# Design review of a nanobody against FliS

The target was the flagellar protein FliS from Brockia lithotrophica.

Target sequence: MAVGEPEYPRAAAQAYEVQRVYSAPPEELVLLLYEAGARHGRRAIAALERRNFEEAHLRIVKMQDVLDSLLAGLREDLPLGRELAALYRFYKDHLVAANVRKDPVRVREAVEFFEEMAATWREAVRRARSAQGAAAERSV

Starting nanobody, numbered sequentially along the chain: QVQLVESGGGLVRTGGSLRLSCAASGSILRRSIVKWYRQAPGLQREWIATIEPSGNTSYASSVEGRFTGSRENEETVYLYLNNLEPEDTAVYYCEVIHARLLQSYWGQGTQVTVSS

The predicted pose of the binder on its target:
């Protein structure tokens, strides 16, 4: 075990930090943004398969708008916030390339990112709410 | 669960070079942020480098110009340590941050020892 690193509280500390990286607790709003990004991406892929490049373009731009919304609420002065910002900017550039090339593989990679973030965020919020409920009961 | 392995440490003389490797199971590194840290005996863990998925890098002032992070394939991220000095002696760790994992994962570390 590395010196100064707690063995198991790190997972709990990271879940708590996920909640803190946004200015207010709009945990449900952040989740809805991830879900919207994934939905737009699936529709963009369907549009690309039909060679409807105008619809594909609009849907990919909406995925970028989701990333912009996520960036706008993010506390980048915190370590996890800085890392999330780097990921959001990477996928925004990824989607620009996908749109220029009409590349459904890159769009699918961004959809996977949104789906993974939604799942991770849902679990982190669930853990944090359970911890808050337990603490409230003990203080009664 | 993701398995994370650092390797490439060893004993070198002052002025020597080493290449550290960070490998992760599941082919997750291509879309991950990789950060390098080191911890010398009795000191706090020190951040030293960040390698973003884009390939962009940043470094602590203590190592800038001597250490270089690199993505050479999808399964491994490297840290090249050049012009090593005795104060670089430490256990070196990589940390991987990916959406699926959103938690930090650390390996056992790899020992770097720089002799005078």
């Amino acid at each position: 075990m590395a010196v100064g690193e707690p063995e198991y509280p790190r997972a709990a500390a990271q879940a708590y930090e996920v909640q803190r990286v946004y200015s207010a607790p709009p945990e449900e709003l952040v989740l809805l943004l991830y879900e919207a990004g994934a939905r737009h991406g699936r529709r963009a892929i369907a549009a690309l398969e039909r060679r409807n490049f105008e619809e594909a373009h609009l849907r990919i731009v909406k995925m970028q708008d989701v990333l912009d919304s996520l960036l706008a609420g993010l506390r980048e002065d915190l370590p996890l916030g800085r890392e999330l910002a780097a990921l959001y900017r990477f996928y925004k550039d990824h989607l620009v390339a996908a749109n220029v090339r009409k590349d459904p593989v890159r769009v699918r990679e961004a959809v996977e990112f949104f789906e993974e973030m939604a799942a991770t965020w849902r679990e982190a919020v669930r853990r944090a709410r359970s911890a808050q409920g337990a603490a409230a009961e003990r203080s009664v | 669960q993701v398995q994370l392995v650092e390797s490439g440490g060893g004993l070198v003389r002052t002025g020597g070079s080493l290449r550290l490797s960070c490998a992760a199971s599941g082919s997750i590194l291509r879309r991950s942020i990789v950060k390098w840290y080191r911890q010398a005996p009795g000191l706090q863990r020190e951040w030293i480098a960040t390698i973003e998925p884009s390939g962009n890098t940043s470094y602590a002032s203590s190592v800038e110009g001597r250490f270089t992070g690199s993505r050479e394939n999808e399964e491994t991220v490297y840290l090249y340590l050049n012009n090593l000095e005795p104060e670089d002696t430490a256990v070196y760790y990589c940390e991987v941050i990916h959406a699926r994992l959103l938690q930090s994962y650390w390996g056992q570390g790899t020992q770097v020892t720089v002799s005078s």

All structures and binding outcomes described here came from computation, and none was measured in an experiment.

## CDR2 and CDR3 near the target's Phe90 and Gln14

The substitution S54R, in CDR2, was predicted to diminish binding sharply. The binder's Ser54 had only grazed the target's Phe90, and the arginine variant could not be placed reliably on FliS. A long, charged side chain may have been hard to accommodate there. The starting design remained the parent.

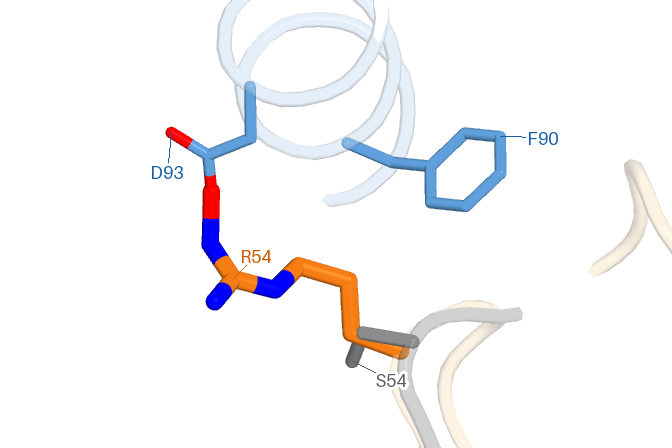
S54R near the target's Phe90 and Asp93, with the old side chain in gray, the new one in orange and target residues in blue. Each close-up shows one of several predicted models, with close polar atoms joined by dashes; some don't hold up in repeat predictions, and the text doesn't count them.

With Q103R, in CDR3, the modelled interface improved. Gln103 had rested against the target's Gln14, whereas Arg103 made a backbone hydrogen bond with it, and the nanobody shifted. The arginine formed no salt bridge, so the gain may have come from the hydrogen bond or the new seating more than from charge. This variant became the parent.

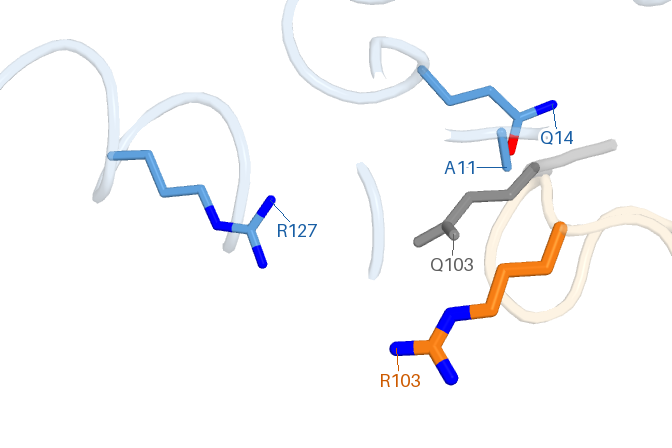
Q103R with the target's Ala11, Gln14 and Arg127.

Combining E52P in CDR2 with R100I in CDR3 gave much lower predicted affinity. In the parent, Glu52 lay against the target's Ala86, while Arg100 leaned on the target's Glu116 and made a backbone hydrogen bond to its Thr120. The variant yielded no dependable complex. Proline could have distorted CDR2, and isoleucine removed a positive charge beside an acidic residue, but the effects could not be separated.

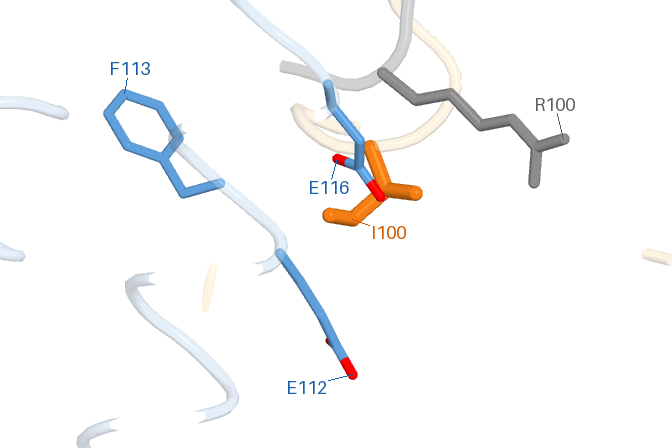
R100I laid onto the earlier design's pose, beside the target's Glu112, Phe113 and Glu116.

## The target surface around Phe90 and Phe113

R30K in CDR1, together with A99R in CDR3, was expected to hurt badly. Arg30 had formed a salt bridge with the target's Glu109, and Ala99 had nestled against the target's Phe113, Glu116 and Met117. The variant's binding mode was uncertain. Since lysine kept the charge at position 30, crowding by Arg99 was a plausible cause, though neither substitution was tried alone.

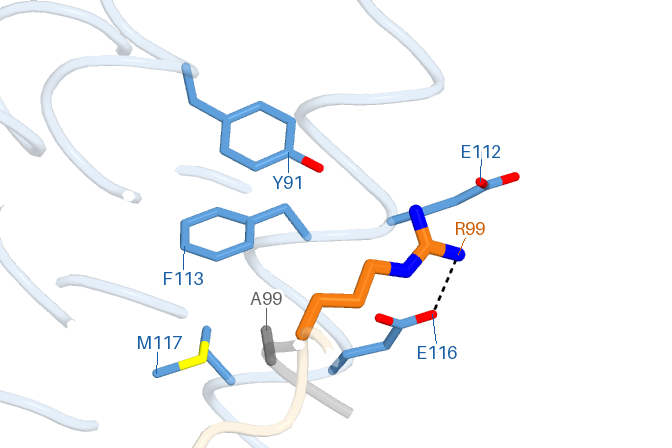
A99R among the target's Tyr91, Glu112, Phe113, Glu116 and Met117.

When S54R was tried again, now on the parent carrying Arg103, the modelled interface deteriorated severely. Where serine had brushed the target's Phe90, arginine lay against both that ring and the target's Asp93. However, the nanobody moved, and its Leu102 lost contact with the target's Met117. The local gain apparently came at the cost of fit elsewhere.

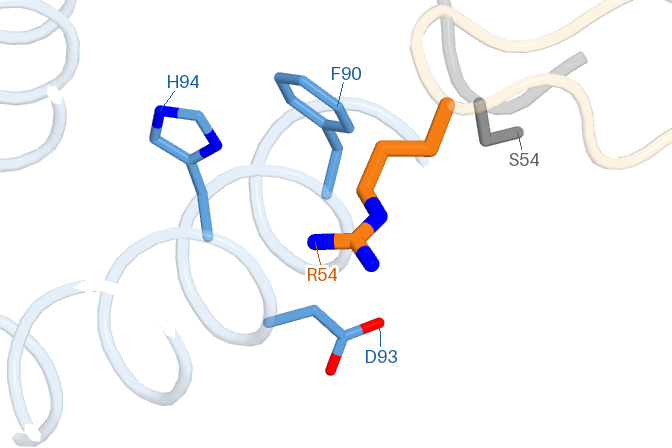
S54R with the target's Phe90, Asp93 and His94.

Predicted affinity was also far lower with P53S, in CDR2. Pro53 had sat against the target's Phe90, and with serine no convincing arrangement emerged. Proline offers a nonpolar ring to an aromatic neighbour and stiffens its own loop, and serine probably gave up both advantages.

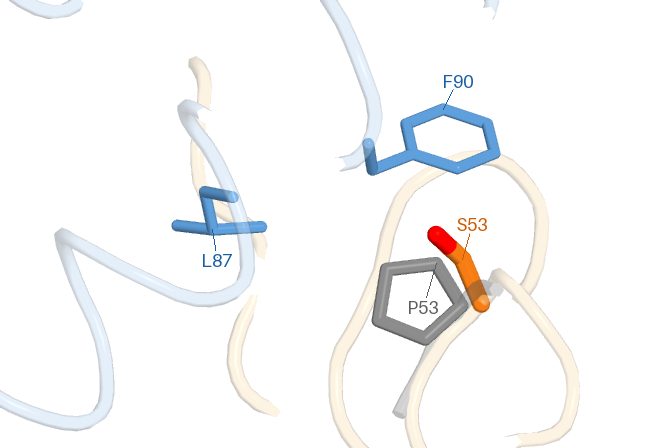
P53S superimposed on the earlier design's pose, with the target's Leu87 and Phe90.

## Around the target's Glu83 and Thr120

The pairing of K35Q in CDR1 and L101Y in CDR3 was predicted to diminish binding greatly. Lys35 had made salt bridges with the target's Glu5 and Glu83, while Leu101 only skimmed the target's Gln14 and Thr120. The variant could not be positioned with confidence. Neutral glutamine cannot replace those ionic pairs, although the bulky tyrosine may have contributed too.

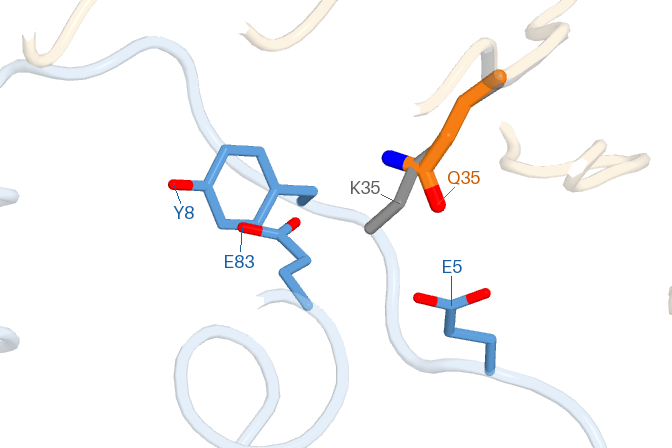
K35Q laid onto the earlier design's pose, with the target's Glu5, Tyr8 and Glu83.

L101S, alone in CDR3, made the modelled interface deteriorate markedly. Leucine's light touch on the target's Gln14 and Thr120 gave way to a serine with no lasting partner. In the shifted complex, the binder's Leu102 reached the target's Leu84 but left its Thr120, and the binder's Lys35 no longer nestled against the target's Glu83. Leu101 therefore seemed to matter more for seating the loop than its sparse contacts suggested.

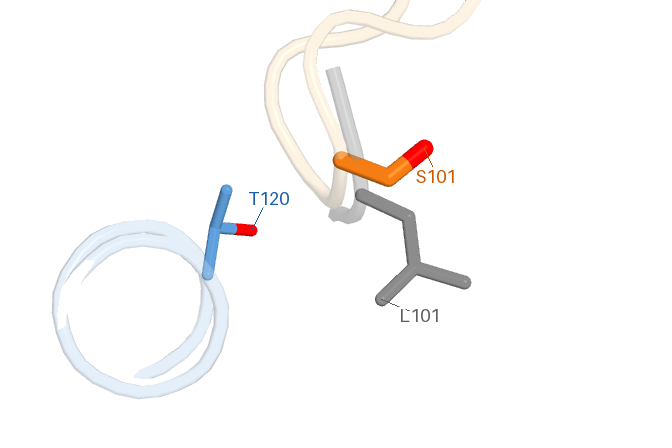
L101S beside the target's Thr120.

S58K in CDR2 plus L102I in CDR3 lowered predicted affinity. Ser58 had no consistent partner, and lysine just reached the target's Arg82, a like charge. Leu102 had lain against the target's Met117 and Thr120. As the nanobody shifted, Ile102 instead met the target's Ala11, Thr120 and Glu123, with backbone hydrogen bonds to its Ala11 and Gln14. These additions did not explain the decline, which may have reflected charge repulsion or the move away from Met117.

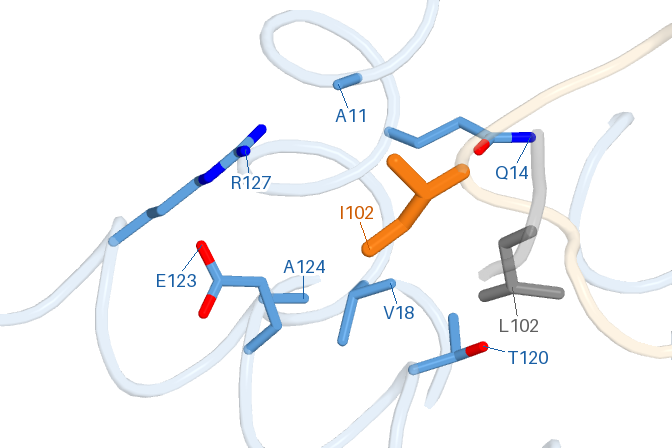
L102I with target residues including Ala11, Gln14, Thr120 and Glu123.

The variant with S54A in CDR2 and I97L in CDR3 was expected to hurt binding. Ala54 grazed the target's Phe90 much as serine had. Ile97 had fitted against the target's Glu83, but leucine made only glancing contact with that residue and the target's Arg10. The nanobody moved, so that its His98 gained a hydrogen bond to the target's Tyr91 and its Leu102 left the target's Met117. A looser fit at position 97 was one possible cause.

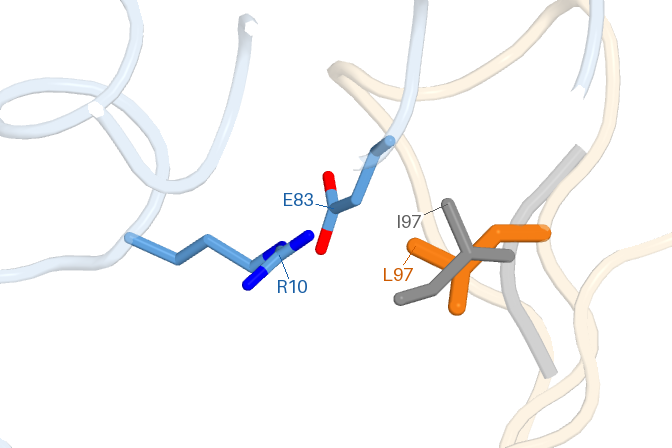
I97L with the target's Arg10 and Glu83.

## CDR1 and CDR2 beside the target's Glu109 and Ala86

With R30L, in CDR1, the modelled interface deteriorated. The salt bridge from Arg30 to the target's Glu109 was replaced by a faint leucine contact with the target's Phe90, and the binder's Arg31 lost its bridge to the target's Glu112. CDR3 also resettled: Ile97 met the target's Arg10, and Leu101 reached the target's Leu84 and took over its Met117 from Leu102. These contacts apparently did not offset the lost charge pairing in CDR1.

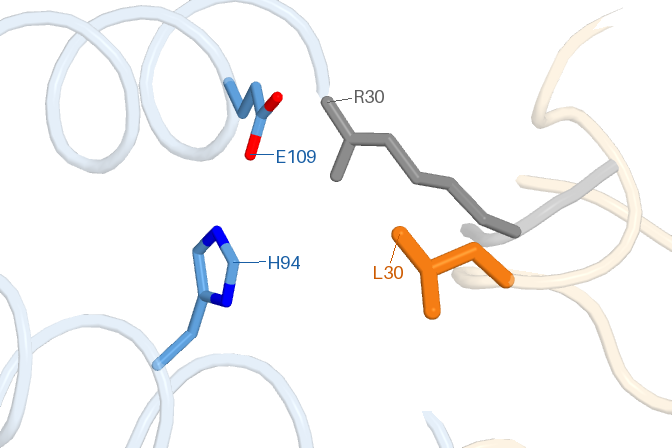
R30L near the target's His94 and Glu109.

A steep fall in predicted affinity followed E52L, in CDR2. Glu52 had rested on the target's Ala86, and the leucine variant gave no trustworthy complex. That contact did not explain the result, since leucine should suit an alanine neighbour. Glutamate may instead have supported the shape of CDR2, which would also fit the earlier variant containing E52P.

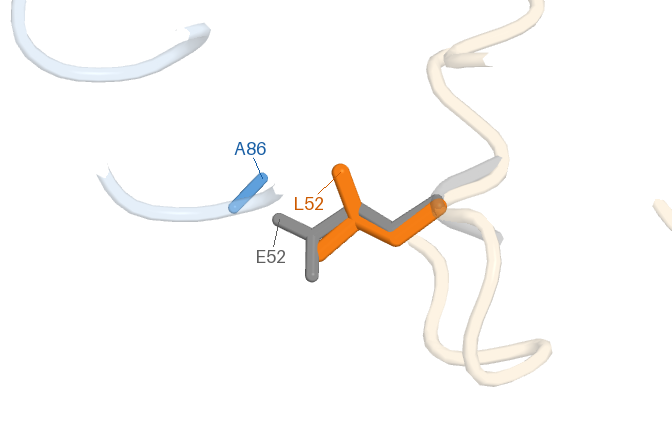
E52L superimposed on the earlier design's pose, beside the target's Ala86.

## CDR3 and CDR1 along the target's acidic helix

H98I and R103N, both in CDR3, were together predicted to diminish binding. His98 had brushed the target's Glu116, and isoleucine added a light touch on its Leu87. Asn103 lost the backbone hydrogen bond that arginine had made with the target's Gln14. As the nanobody shifted, its Leu101 gained the target's Leu80, Leu84 and Met117, but its Ile33, Ile97 and Leu102 lost the target's Ala86, Glu83 and Met117, respectively. Neither substitution could be blamed individually.

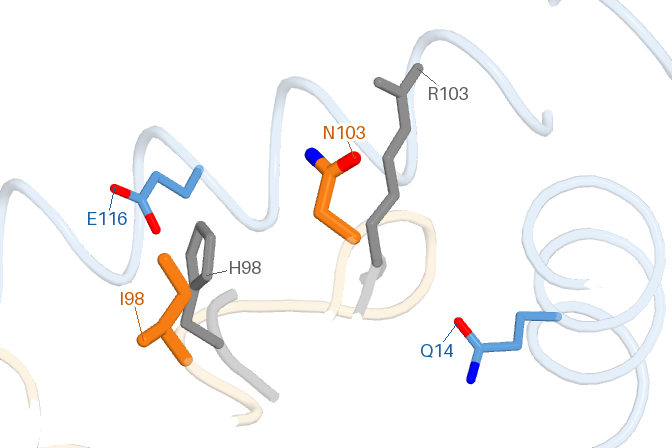
R103N and H98I with the target's Gln14 and Glu116.

The single CDR3 substitution H98T was expected to help. It exchanged histidine's faint contact with the target's Glu116 for an equally faint one with its Leu87, and the binder's Leu102 left the target's Met117 as the complex shifted. The contacts offered no clear explanation, though a smaller side chain may have let the loop settle better. Thr98 was carried forward with Arg103.

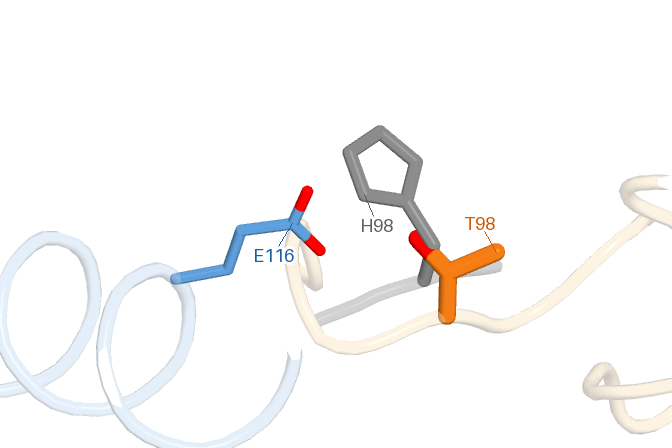
H98T beside the target's Glu116.

R30S in CDR1, combined with A99G in CDR3, was predicted to boost binding. Ser30 only grazed the target's Phe90, but the binder's Arg31 took over the salt bridge to the target's Glu109, a compensation not seen with R30L. Gly99 gave up alanine's snug contact with the target's Phe113, Glu116 and Met117, kept a backbone hydrogen bond to its Thr120 and added one to Glu116.

In the shifted complex, the binder's Arg100 settled against that glutamate and its Leu101 gained a backbone hydrogen bond to the same threonine, while its Ile33 left the target's Ala86. Glycine may have let the loop lie closer to the helix, but the credit belonged to the pair, and both substitutions entered the parent.

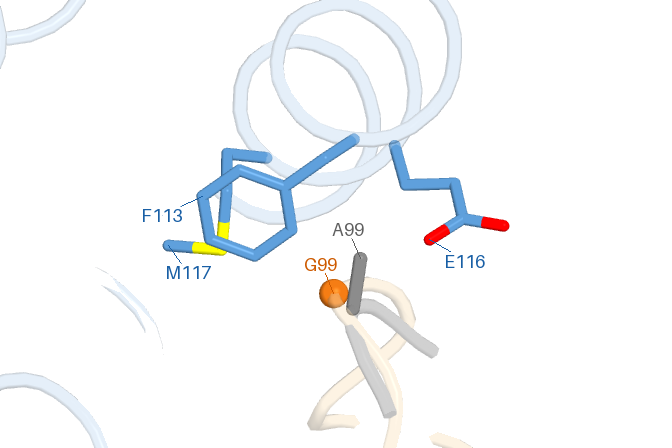
A99G with the target's Phe113, Glu116 and Met117.

Predicted affinity was much lower with G99H, in CDR3. Histidine lay against the target's Phe113 and Glu116, but glycine's backbone hydrogen bonds disappeared. The binder's Leu101 also lost its hold on the target's Thr120, and its Leu102 moved from the target's Glu123 to that threonine. A new salt bridge from the binder's Arg100 to the target's Glu116, and contact between the binder's Tyr105 and the target's Glu7, did not compensate. Bulk here probably held the backbone away from the helix, consistent with the variant containing A99R.

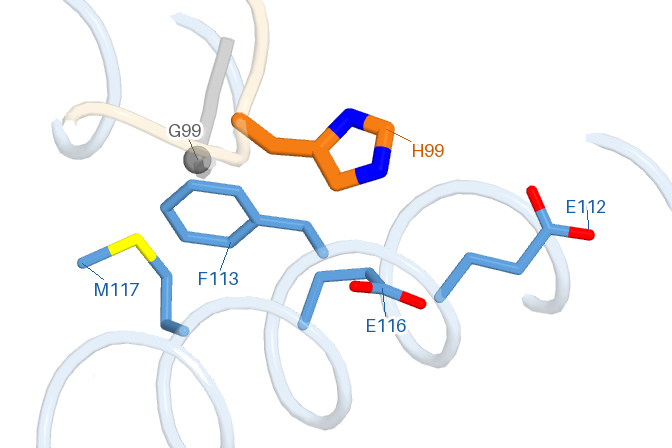
G99H among the target's Glu112, Phe113, Glu116 and Met117.

S104Y, further along CDR3, was expected to hurt. Ser104 had merely skimmed the target's Arg10, whereas tyrosine rested on the target's Gln14 and hydrogen bonded to it. Meanwhile, the binder's Arg31 lost its salt bridge to the target's Glu112, and its Leu101 lost both close contact and a backbone hydrogen bond with the target's Thr120. These losses seemed to outweigh the gain, and the parent was kept.

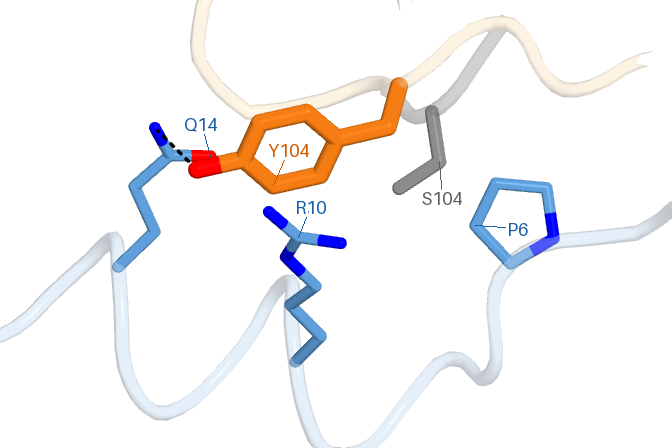
S104Y with the target's Pro6, Arg10 and Gln14.

## The whole interface

The best design carried R30S, H98T, A99G and Q103R. Its predicted affinity was far higher than that of the starting nanobody, and its interface was modelled with confidence.

Final sequence: QVQLVESGGGLVRTGGSLRLSCAASGSILSRSIVKWYRQAPGLQREWIATIEPSGNTSYASSVEGRFTGSRENEETVYLYLNNLEPEDTAVYYCEVITGRLLRSYWGQGTQVTVSS

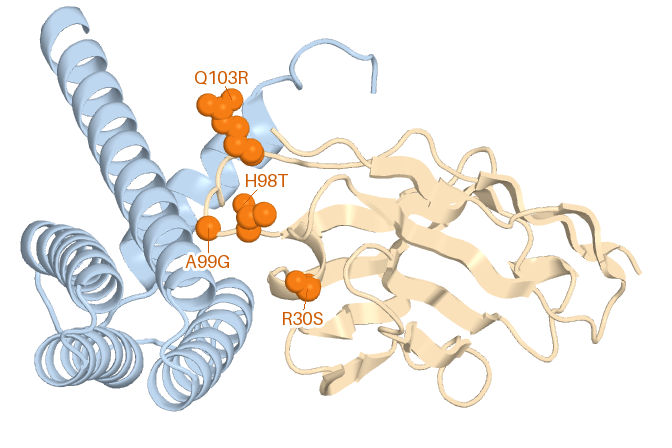
The whole final complex, with FliS in pale blue, the nanobody in pale orange and side chains that differ from the start as orange spheres.

The predictions favored a binder that matched the target's charges: Arg31 paired with FliS Glu109 and Glu112 while lying on its Phe90 and Tyr91, Lys35 paired with FliS Glu83, and Glu95 with FliS Arg10. They also favored keeping Ile33 against the target's Glu83 and Leu87, Glu52 against its Ala86, and the ring of Pro53 against its Phe90.

In CDR3, the preferred arrangement had threonine at 98, arginine at 103 and a very small residue at 99, whose backbone could bond to the target's Glu116 and Thr120, with Arg100 resting on that glutamate. Nonpolar side chains completed the fit, with Leu101 on the target's Leu80, Leu84, Met117 and Thr120, and Leu102 on its Gln14, Ala15, Glu123 and Ala124.

The predictions argued against bulk at binder position 99, arginine at 54, tyrosine at 104, serine at 53 or 101, and leucine at 30 or 52. Extra contacts from a larger side chain were generally not favored when they disturbed the CDR1 salt bridges or the seating of CDR3.